The starting design was an antibody Fv that sat against strands and loops of an anti-sigma factor antagonist from Fusobacteriota. All structures and binding outcomes here were predicted, not measured.

Target: MLEKEIVNNRVIVSIDMDFTIQEARELKREMKIWEAEDIINVVLDMSRVKYIDSSAIGVLVTLLKYTKKQNGSLKLYSVGDDVMRILKLVNLVSFFDITDKLE

Starting design: VH: EVQLVESGGGLIQPGGSLRLSCAASGLTLSWYYMHWVRQAPGKGLEWVSVLSLFGKTYYADSVKGRFTISRNNSKNTLYLQMNSLRAEDTAIYYCAREGQISFDSWGQGTLVTVSS VL: DIQMTQSPSSVSASVGDRVTITCRASQGISSYLAWYQQKPGKAPQLLIYAADDLQSGVPPRFSGSGSGTDFTLTITSLQPEDFASYYCQQSRSRSGQTFGGGTKVEIK

Structure prediction before any mutation:
Amino acid sequence: MLEKEIVNNRVIVSIDMDFTIQEARELKREMKIWEAEDIINVVLDMSRVKYIDSSAIGVLVTLLKYTKKQNGSLKLYSVGDDVMRILKLVNLVSFFDITDKLE
Amino acid sequence: EVQLVESGGGLIQPGGSLRLSCAASGLTLSWYYMHWVRQAPGKGLEWVSVLSLFGKTYYADSVKGRFTISRNNSKNTLYLQMNSLRAEDTAIYYCAREGQISFDSWGQGTLVTVSS
Amino acid sequence: DIQMTQSPSSVSASVGDRVTITCRASQGISSYLAWYQQKPGKAPQLLIYAADDLQSGVPPRFSGSGSGTDFTLTITSLQPEDFASYYCQQSRSRSGQTFGGGTKVEIK
């Protein structure tokens, strides 16, 4: 189960070291709850993530679409080198707000 | 340069209260998971508490209900309020920043002695 | 709680020696393991995170290995500044973290 914290319209979700199908499924379930609760600003805490797969990439795109639809934001916080390399390989870096700062 | 400086330690009697501070420079505390870790004299390290990015708090069972972690963002300072102190709480208390998975910055520590 | 069994508790060694320190977790922790060095009167300093990733500024004679329950810290050519205590730490969750009992590396 993914750890999450909600403050106002903003949620932060902490992702496990392996961001794979289980984490992707949990995030999809959470998006349904967020839509019902008008949570439009999402921060994924990636500081513990060493590995992502195609399921993770798919849900990241889904999250981006969700937050854009809601006129909110998606931030990928504290992305490590291994994950950054994968995002560069699939040409997705420019689509995400990747940051080490939470403002 | 990241620096964490603890203060507020001292000698206190059992049952007493004490508040530790950890002043940070070179980092914004609210951007990181912040921890307290303690070390009894001549003993190993023991995790005490964590304050999450949005302010949720977690505690070791040994201090739960007696200690409270908090921060003041305008002062960029982390706190540990310690109540109902016991002799086994005697330790050097460190604040630490969680970077990638692990604690990559530590303060120098402040000594708390709980003794009659 | 996840217990970390660290061994040996102490080792006497000479400059140039290879030193191996082990930690075993009571249940699987994936690669959520760190190694710290602590010199007397000083705060711990991070050496290794994520089981095998070397922290910036740490000499390459330090290395970590392992996954799951069994982990090893190796110093391949002990230097005078390496005489210190070493601790492993599991961080499978951000709460409930635990440290090994420590290993004191002493000069023979």

Numbering runs sequentially along each chain. Antibody residues are marked heavy or light, and unmarked residues belong to the target.

Heavy Trp31 lay against Tyr77 and the target's C-terminus, while heavy Leu53 and Phe54 covered a patch around Ile12. The light chain gathered around Met17 and Arg48 and formed salt bridges to Asp16, Asp45 and Lys50.

## Round 1: light S91T and R94F

Light Ser91 had hydrogen-bonded to Arg48 through its backbone, and light Arg94 had engaged Ser14, Asp45, Ser47 and Arg48. The pair was predicted to impair binding severely. No reliable pose emerged, so losing the arginine's polar network was only a plausible cause.

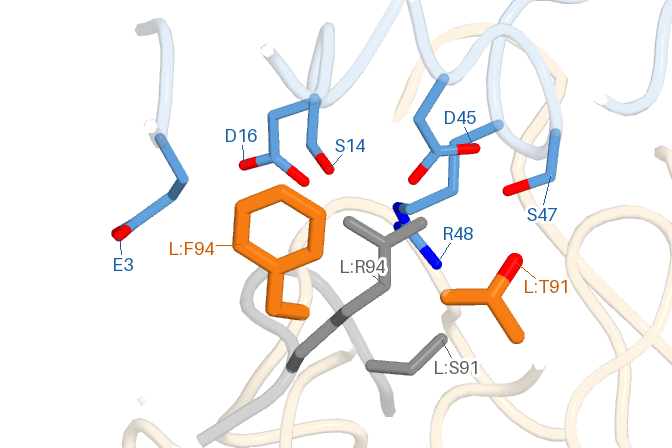
Light S91T and R94F near Asp45 and Arg48, with old side chains gray, new ones orange and target residues blue. Each close-up shows one of several predicted models, with close polar atoms joined by dashes; the description keeps to bonds found in a majority of the models.

## Round 2: light S30N

Light Ser30 had only grazed Met17. This edit was predicted to improve binding and entered the working design. The longer asparagine packed against Met17 and hydrogen-bonded to Asp18, apparently outweighing a lost salt bridge between light Arg92 and Asp16.

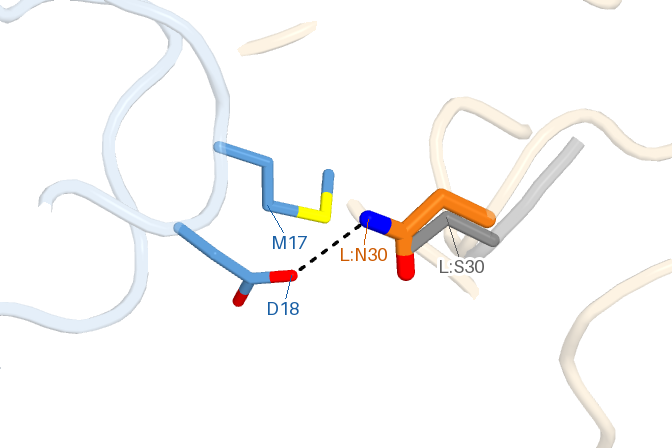
Light S30N beside Met17 and Asp18.

## Round 3: heavy L53R and F54P

Heavy Leu53 had rested on Ile12, Tyr77 and Leu102, and heavy Phe54 on residues from Glu5 to Ile12. Predicted binding improved, and both edits were kept. Heavy Arg53 formed salt bridges with Glu5 and Asp45, while heavy Pro54 touched Glu5. Pairing with those carboxylates probably repaid the lost hydrophobic contact, though neither edit was tested alone.

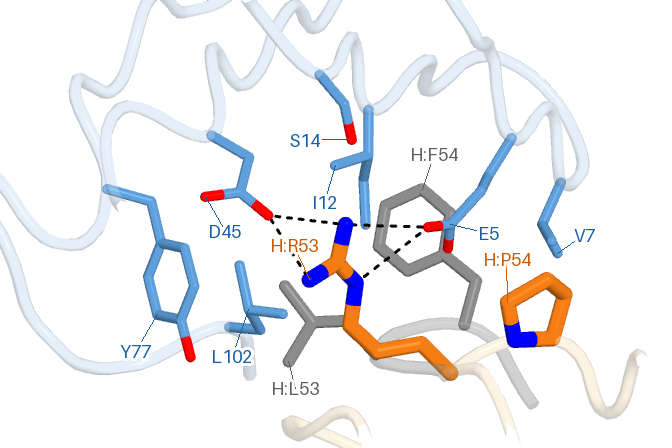
Heavy L53R and F54P among Glu5, Ile12 and Asp45.

## Round 4: light Y32T and D53S

Light Tyr32 had packed against Met17 and Arg48 and hydrogen-bonded to the Met17 backbone; light Asp53 had paired with Lys50 and Arg85. Together, the edits were predicted to impair binding sharply. Both smaller residues hardly reached the target, suggesting that useful packing and charge pairing had gone unreplaced.

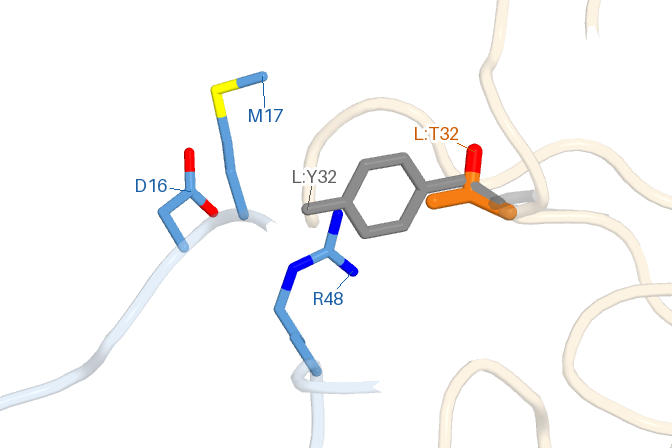
Light Y32T near Asp16, Met17 and Arg48.

## Round 5: heavy Y33K and light R94Y

Heavy Tyr33 had skimmed Glu3 and Glu5, while light Arg94 had bridged to Asp45 and leaned on Arg48. The prediction was for impaired binding. The lysine only brushed Asp45, and the new tyrosine hydrogen-bonded to Glu3, probably a poor exchange for the salt bridge.

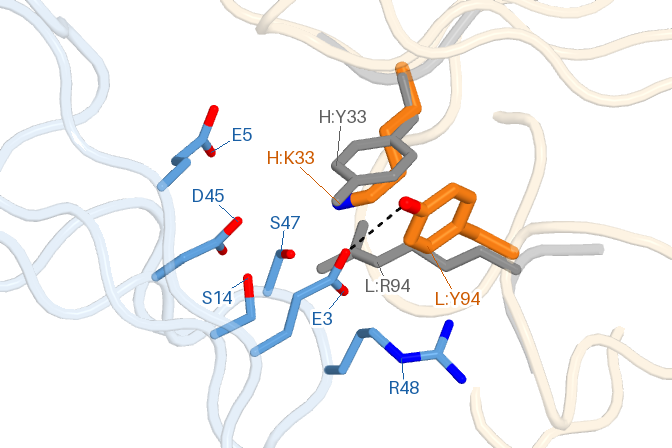
Heavy Y33K and light R94Y around Glu3, Asp45 and Arg48.

## Round 6: heavy Q100H and light Q97S

Heavy Gln100 had touched Ser47 and hydrogen-bonded to Ser78 and Gly80; light Gln97 had no lasting target contact. Binding was predicted to improve, so both edits joined the working design. The histidine hydrogen-bonded to the Ser47 backbone and nestled against Ser47, Ser78 and Gly80. Its flat ring may have suited these small residues, although the serine, still out of contact, could have helped indirectly.

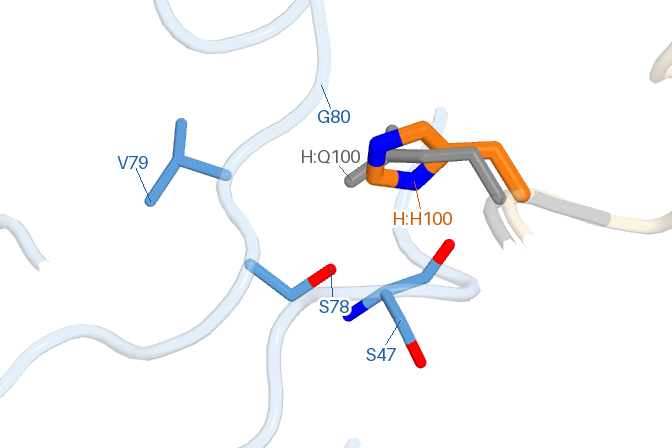
Heavy Q100H beside Ser47, Ser78 and Gly80.

## Round 7: heavy Y33E and light R92Q

Heavy Tyr33 had just reached Glu3, and the light Arg92 backbone had hydrogen-bonded to Arg48. These edits greatly impaired predicted binding and left no trustworthy pose. A glutamate near acidic Glu3 might have been repelled, but there were no contacts to confirm this.

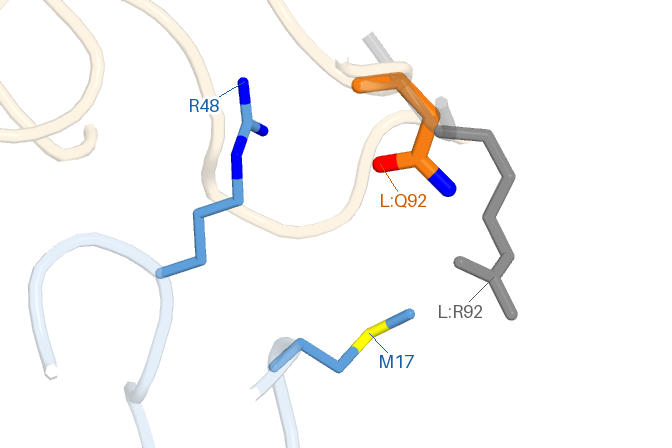
Light R92Q near Met17 and Arg48.

## Round 8: heavy P54Y and light N30D

Heavy Pro54 had touched Glu5, and light Asn30 had held Met17 and Asp18. A large impairment of binding was predicted. The tyrosine spread over Glu3, Lys4 and Glu5 and hydrogen-bonded to Ser14, but heavy Arg53 lost its Glu5 bridge. The aspartate disengaged, perhaps repelled by Asp18. Either edit could have been responsible.

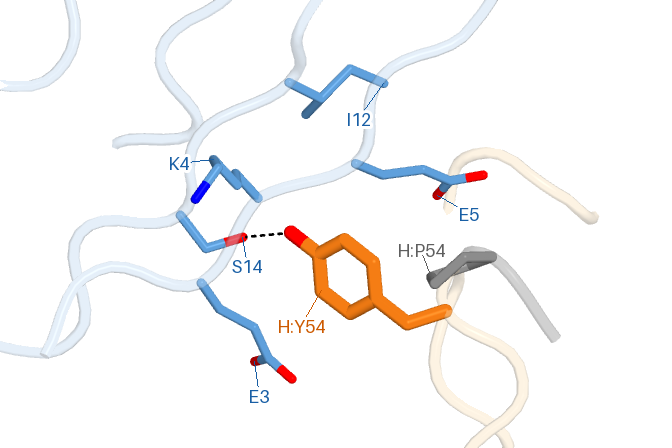
Heavy P54Y alongside Glu3, Lys4, Glu5 and Ser14.

## Round 9: heavy Y33S and light S93L

Heavy Tyr33 and light Ser93 had made only glancing contact, with Glu3 and Arg48 respectively. The combination was predicted to impair binding. Neither replacement gained a foothold, and light Asn30 lost Met17 and Asp18, suggesting an indirect cost.

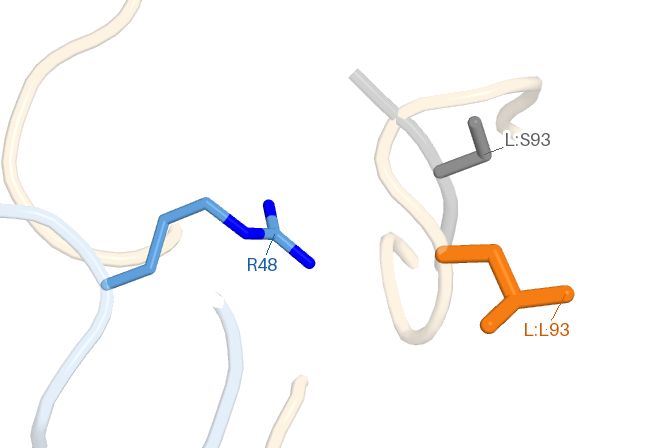
Light S93L next to Arg48.

## Round 10: heavy R53L and P54F

Heavy Arg53 had bridged Glu5 and Asp45, with heavy Pro54 against Glu5. Restoring the original residues was predicted to impair binding strongly. Leucine met Leu102, and phenylalanine covered Glu5, Ile12 and Ser14. As in round 3, this patch seemed to reward charge pairing over hydrophobic coverage.

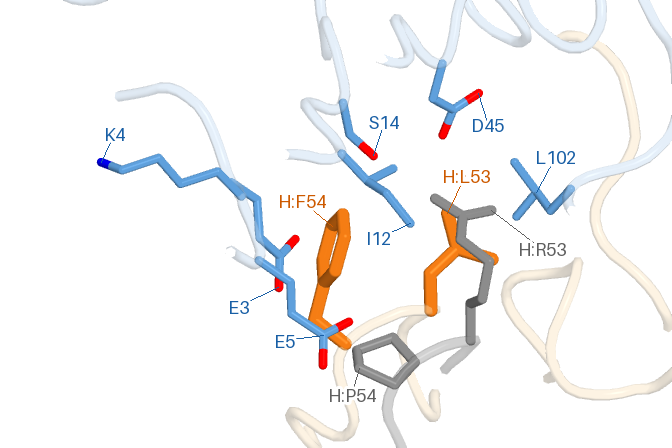
Heavy R53L and P54F among Glu5, Ile12, Asp45 and Leu102.

## Round 11: light S91Q

The light Ser91 backbone had hydrogen-bonded to Arg48. Glutamine was predicted to impair binding. That bond survived, but heavy Trp31 lost Tyr77 and Lys101, so the larger side chain may have disturbed how the Fv sat.

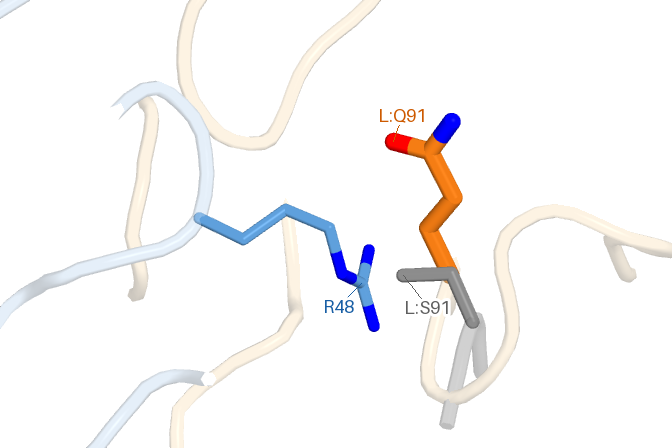
Light S91Q beside Arg48.

## Round 12: light S31T and R94K

Light Ser31 had rested on Met17, and light Arg94 had paired with Asp45. Modelled binding was badly impaired. The lysine paired with Asp16 instead and made a backbone hydrogen bond to Arg48, while the threonine, light Asn30 and heavy Ile101 all lacked the earlier Met17 packing. Even conservative edits apparently rearranged this region.

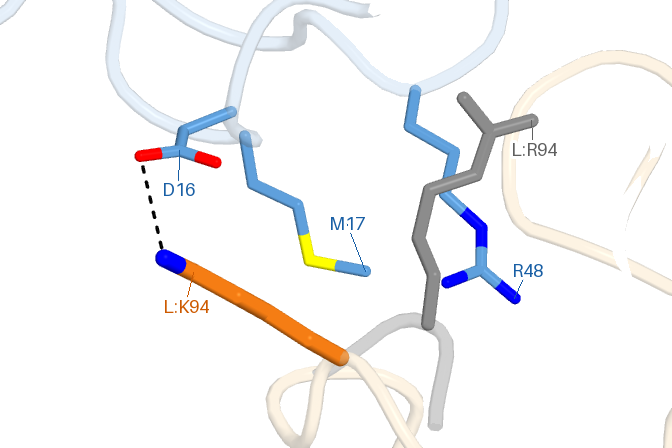
Light R94K near Asp16, Met17 and Arg48, with the old binder laid onto the new pose.

## Round 13: light Y32R

Light Tyr32 had contacted both Met17 and Arg48. Arginine here was predicted to impair binding. It gained a salt bridge to Asp16 but sat close to positively charged Arg48, and light Asn30 lost its contacts. The bridge probably could not replace the aromatic packing.

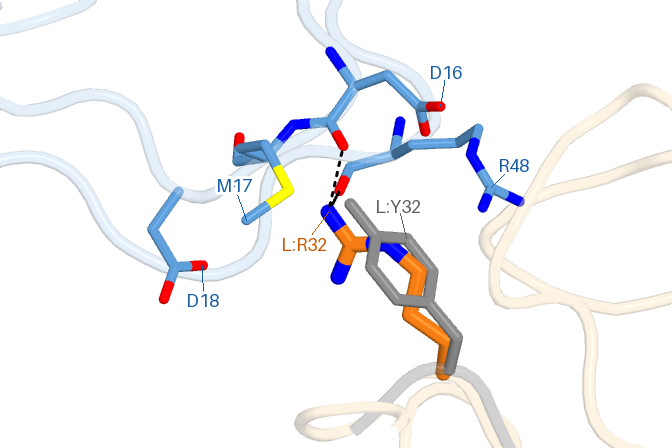
Light Y32R among Asp16, Met17, Asp18 and Arg48.

## Round 14: heavy Y33L and light D53R

Heavy Tyr33 had brushed Glu3, and light Asp53 had paired with Lys50 near Asp82. The edits were predicted to impair binding substantially. The leucine made no stable contact, the arginine paired with Asp81, and the pose moved, breaking heavy Trp31's bond to Tyr77. Reversing the charge beside Lys50 may have driven the shift.

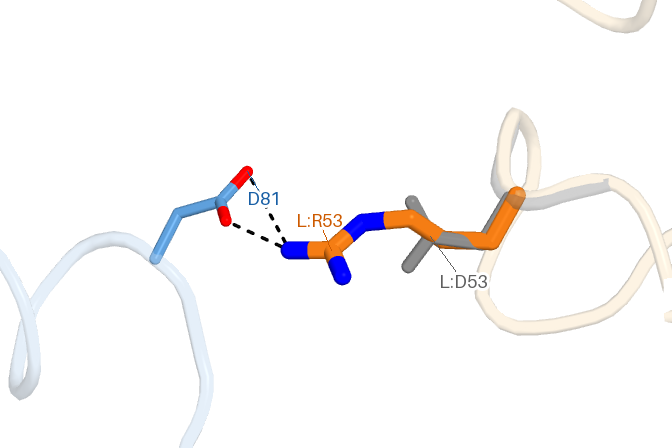
Light D53R near Asp81, with the old binder overlaid on the new pose.

## Round 15: heavy P54N and light S93Y

Heavy Pro54 had lain against Glu5, and light Ser93 had grazed Arg48. Predicted binding was impaired. The replacements made much the same contacts, offering no local explanation, although heavy Trp31 traded Tyr77 and Lys101 for Arg10 and Ile12.

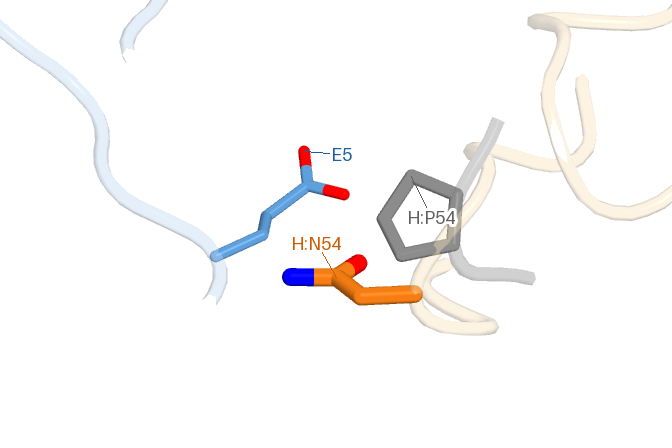
Heavy P54N beside Glu5.

## Round 16: light R92W

Light Arg92 had made a backbone hydrogen bond to Arg48, despite their like charges. Tryptophan was predicted to impair binding. It kept the bond and removed the charge conflict, while heavy His100 lost its packing against Ser47. The contacts did not clearly explain the result.

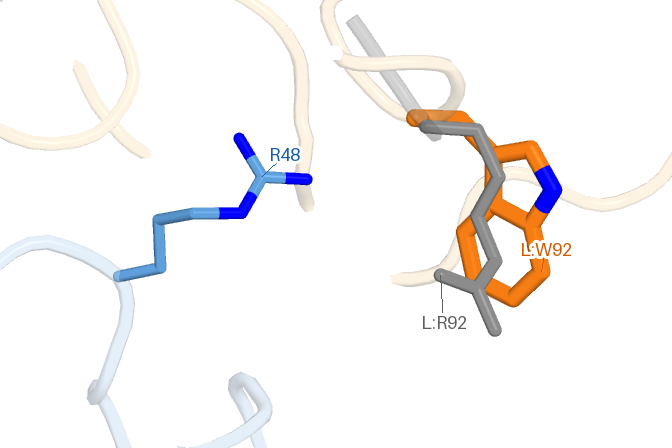
Light R92W next to Arg48.

## Round 17: light Y32D

Light Tyr32 had hydrogen-bonded to the Met17 backbone and lain against Met17 and Arg48. This edit was predicted to impair binding severely. Aspartate formed a salt bridge with Arg48 but sat near Asp16, and the pose shifted. Losing the ring again seemed costly, perhaps compounded by repulsion.

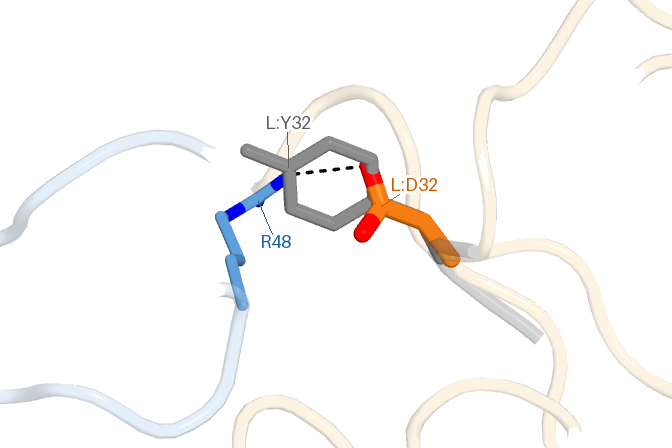
Light Y32D near Arg48, with the old binder superimposed on the new pose.

## What the predictions favored

The best design came from round 6 and carried heavy L53R, F54P and Q100H with light S30N and Q97S. It was predicted to bind far better than the start, with a confidently modelled interface.

Final design: VH: EVQLVESGGGLIQPGGSLRLSCAASGLTLSWYYMHWVRQAPGKGLEWVSVLSRPGKTYYADSVKGRFTISRNNSKNTLYLQMNSLRAEDTAIYYCAREGHISFDSWGQGTLVTVSS VL: DIQMTQSPSSVSASVGDRVTITCRASQGINSYLAWYQQKPGKAPQLLIYAADDLQSGVPPRFSGSGSGTDFTLTITSLQPEDFASYYCQQSRSRSGSTFGGGTKVEIK

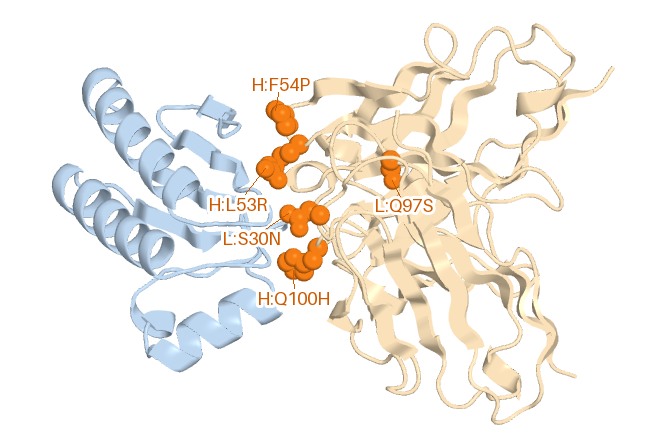
The final complex, with the target pale blue, the binder pale orange and changed side chains as orange spheres.

On the heavy chain, the predictions favored Arg53 with Pro54 facing the target's acidic Glu5 and Asp45. Heavy His100 fitted against Ser47, Ser78 and Gly80, and heavy Trp31 held Tyr77, Lys101 and Leu102.

On the light chain, they favored a neutral amide at position 30 for Met17 and Asp18, tyrosine at 32 for Met17 and Arg48, and aspartates at 52 and 53 for Lys50. A small light Ser91 and light Arg92 offered their backbones to Arg48, while light Arg94 paired with Asp45.

The clearest things to avoid were replacing light Tyr32 with a charged residue and returning heavy positions 53 and 54 to leucine and phenylalanine. Edits at heavy Tyr33, light Asp53 and light Arg94 also fared poorly, though always alongside another edit. New salt bridges were no guarantee of better predicted binding when they came at the expense of Met17 packing or the established pose.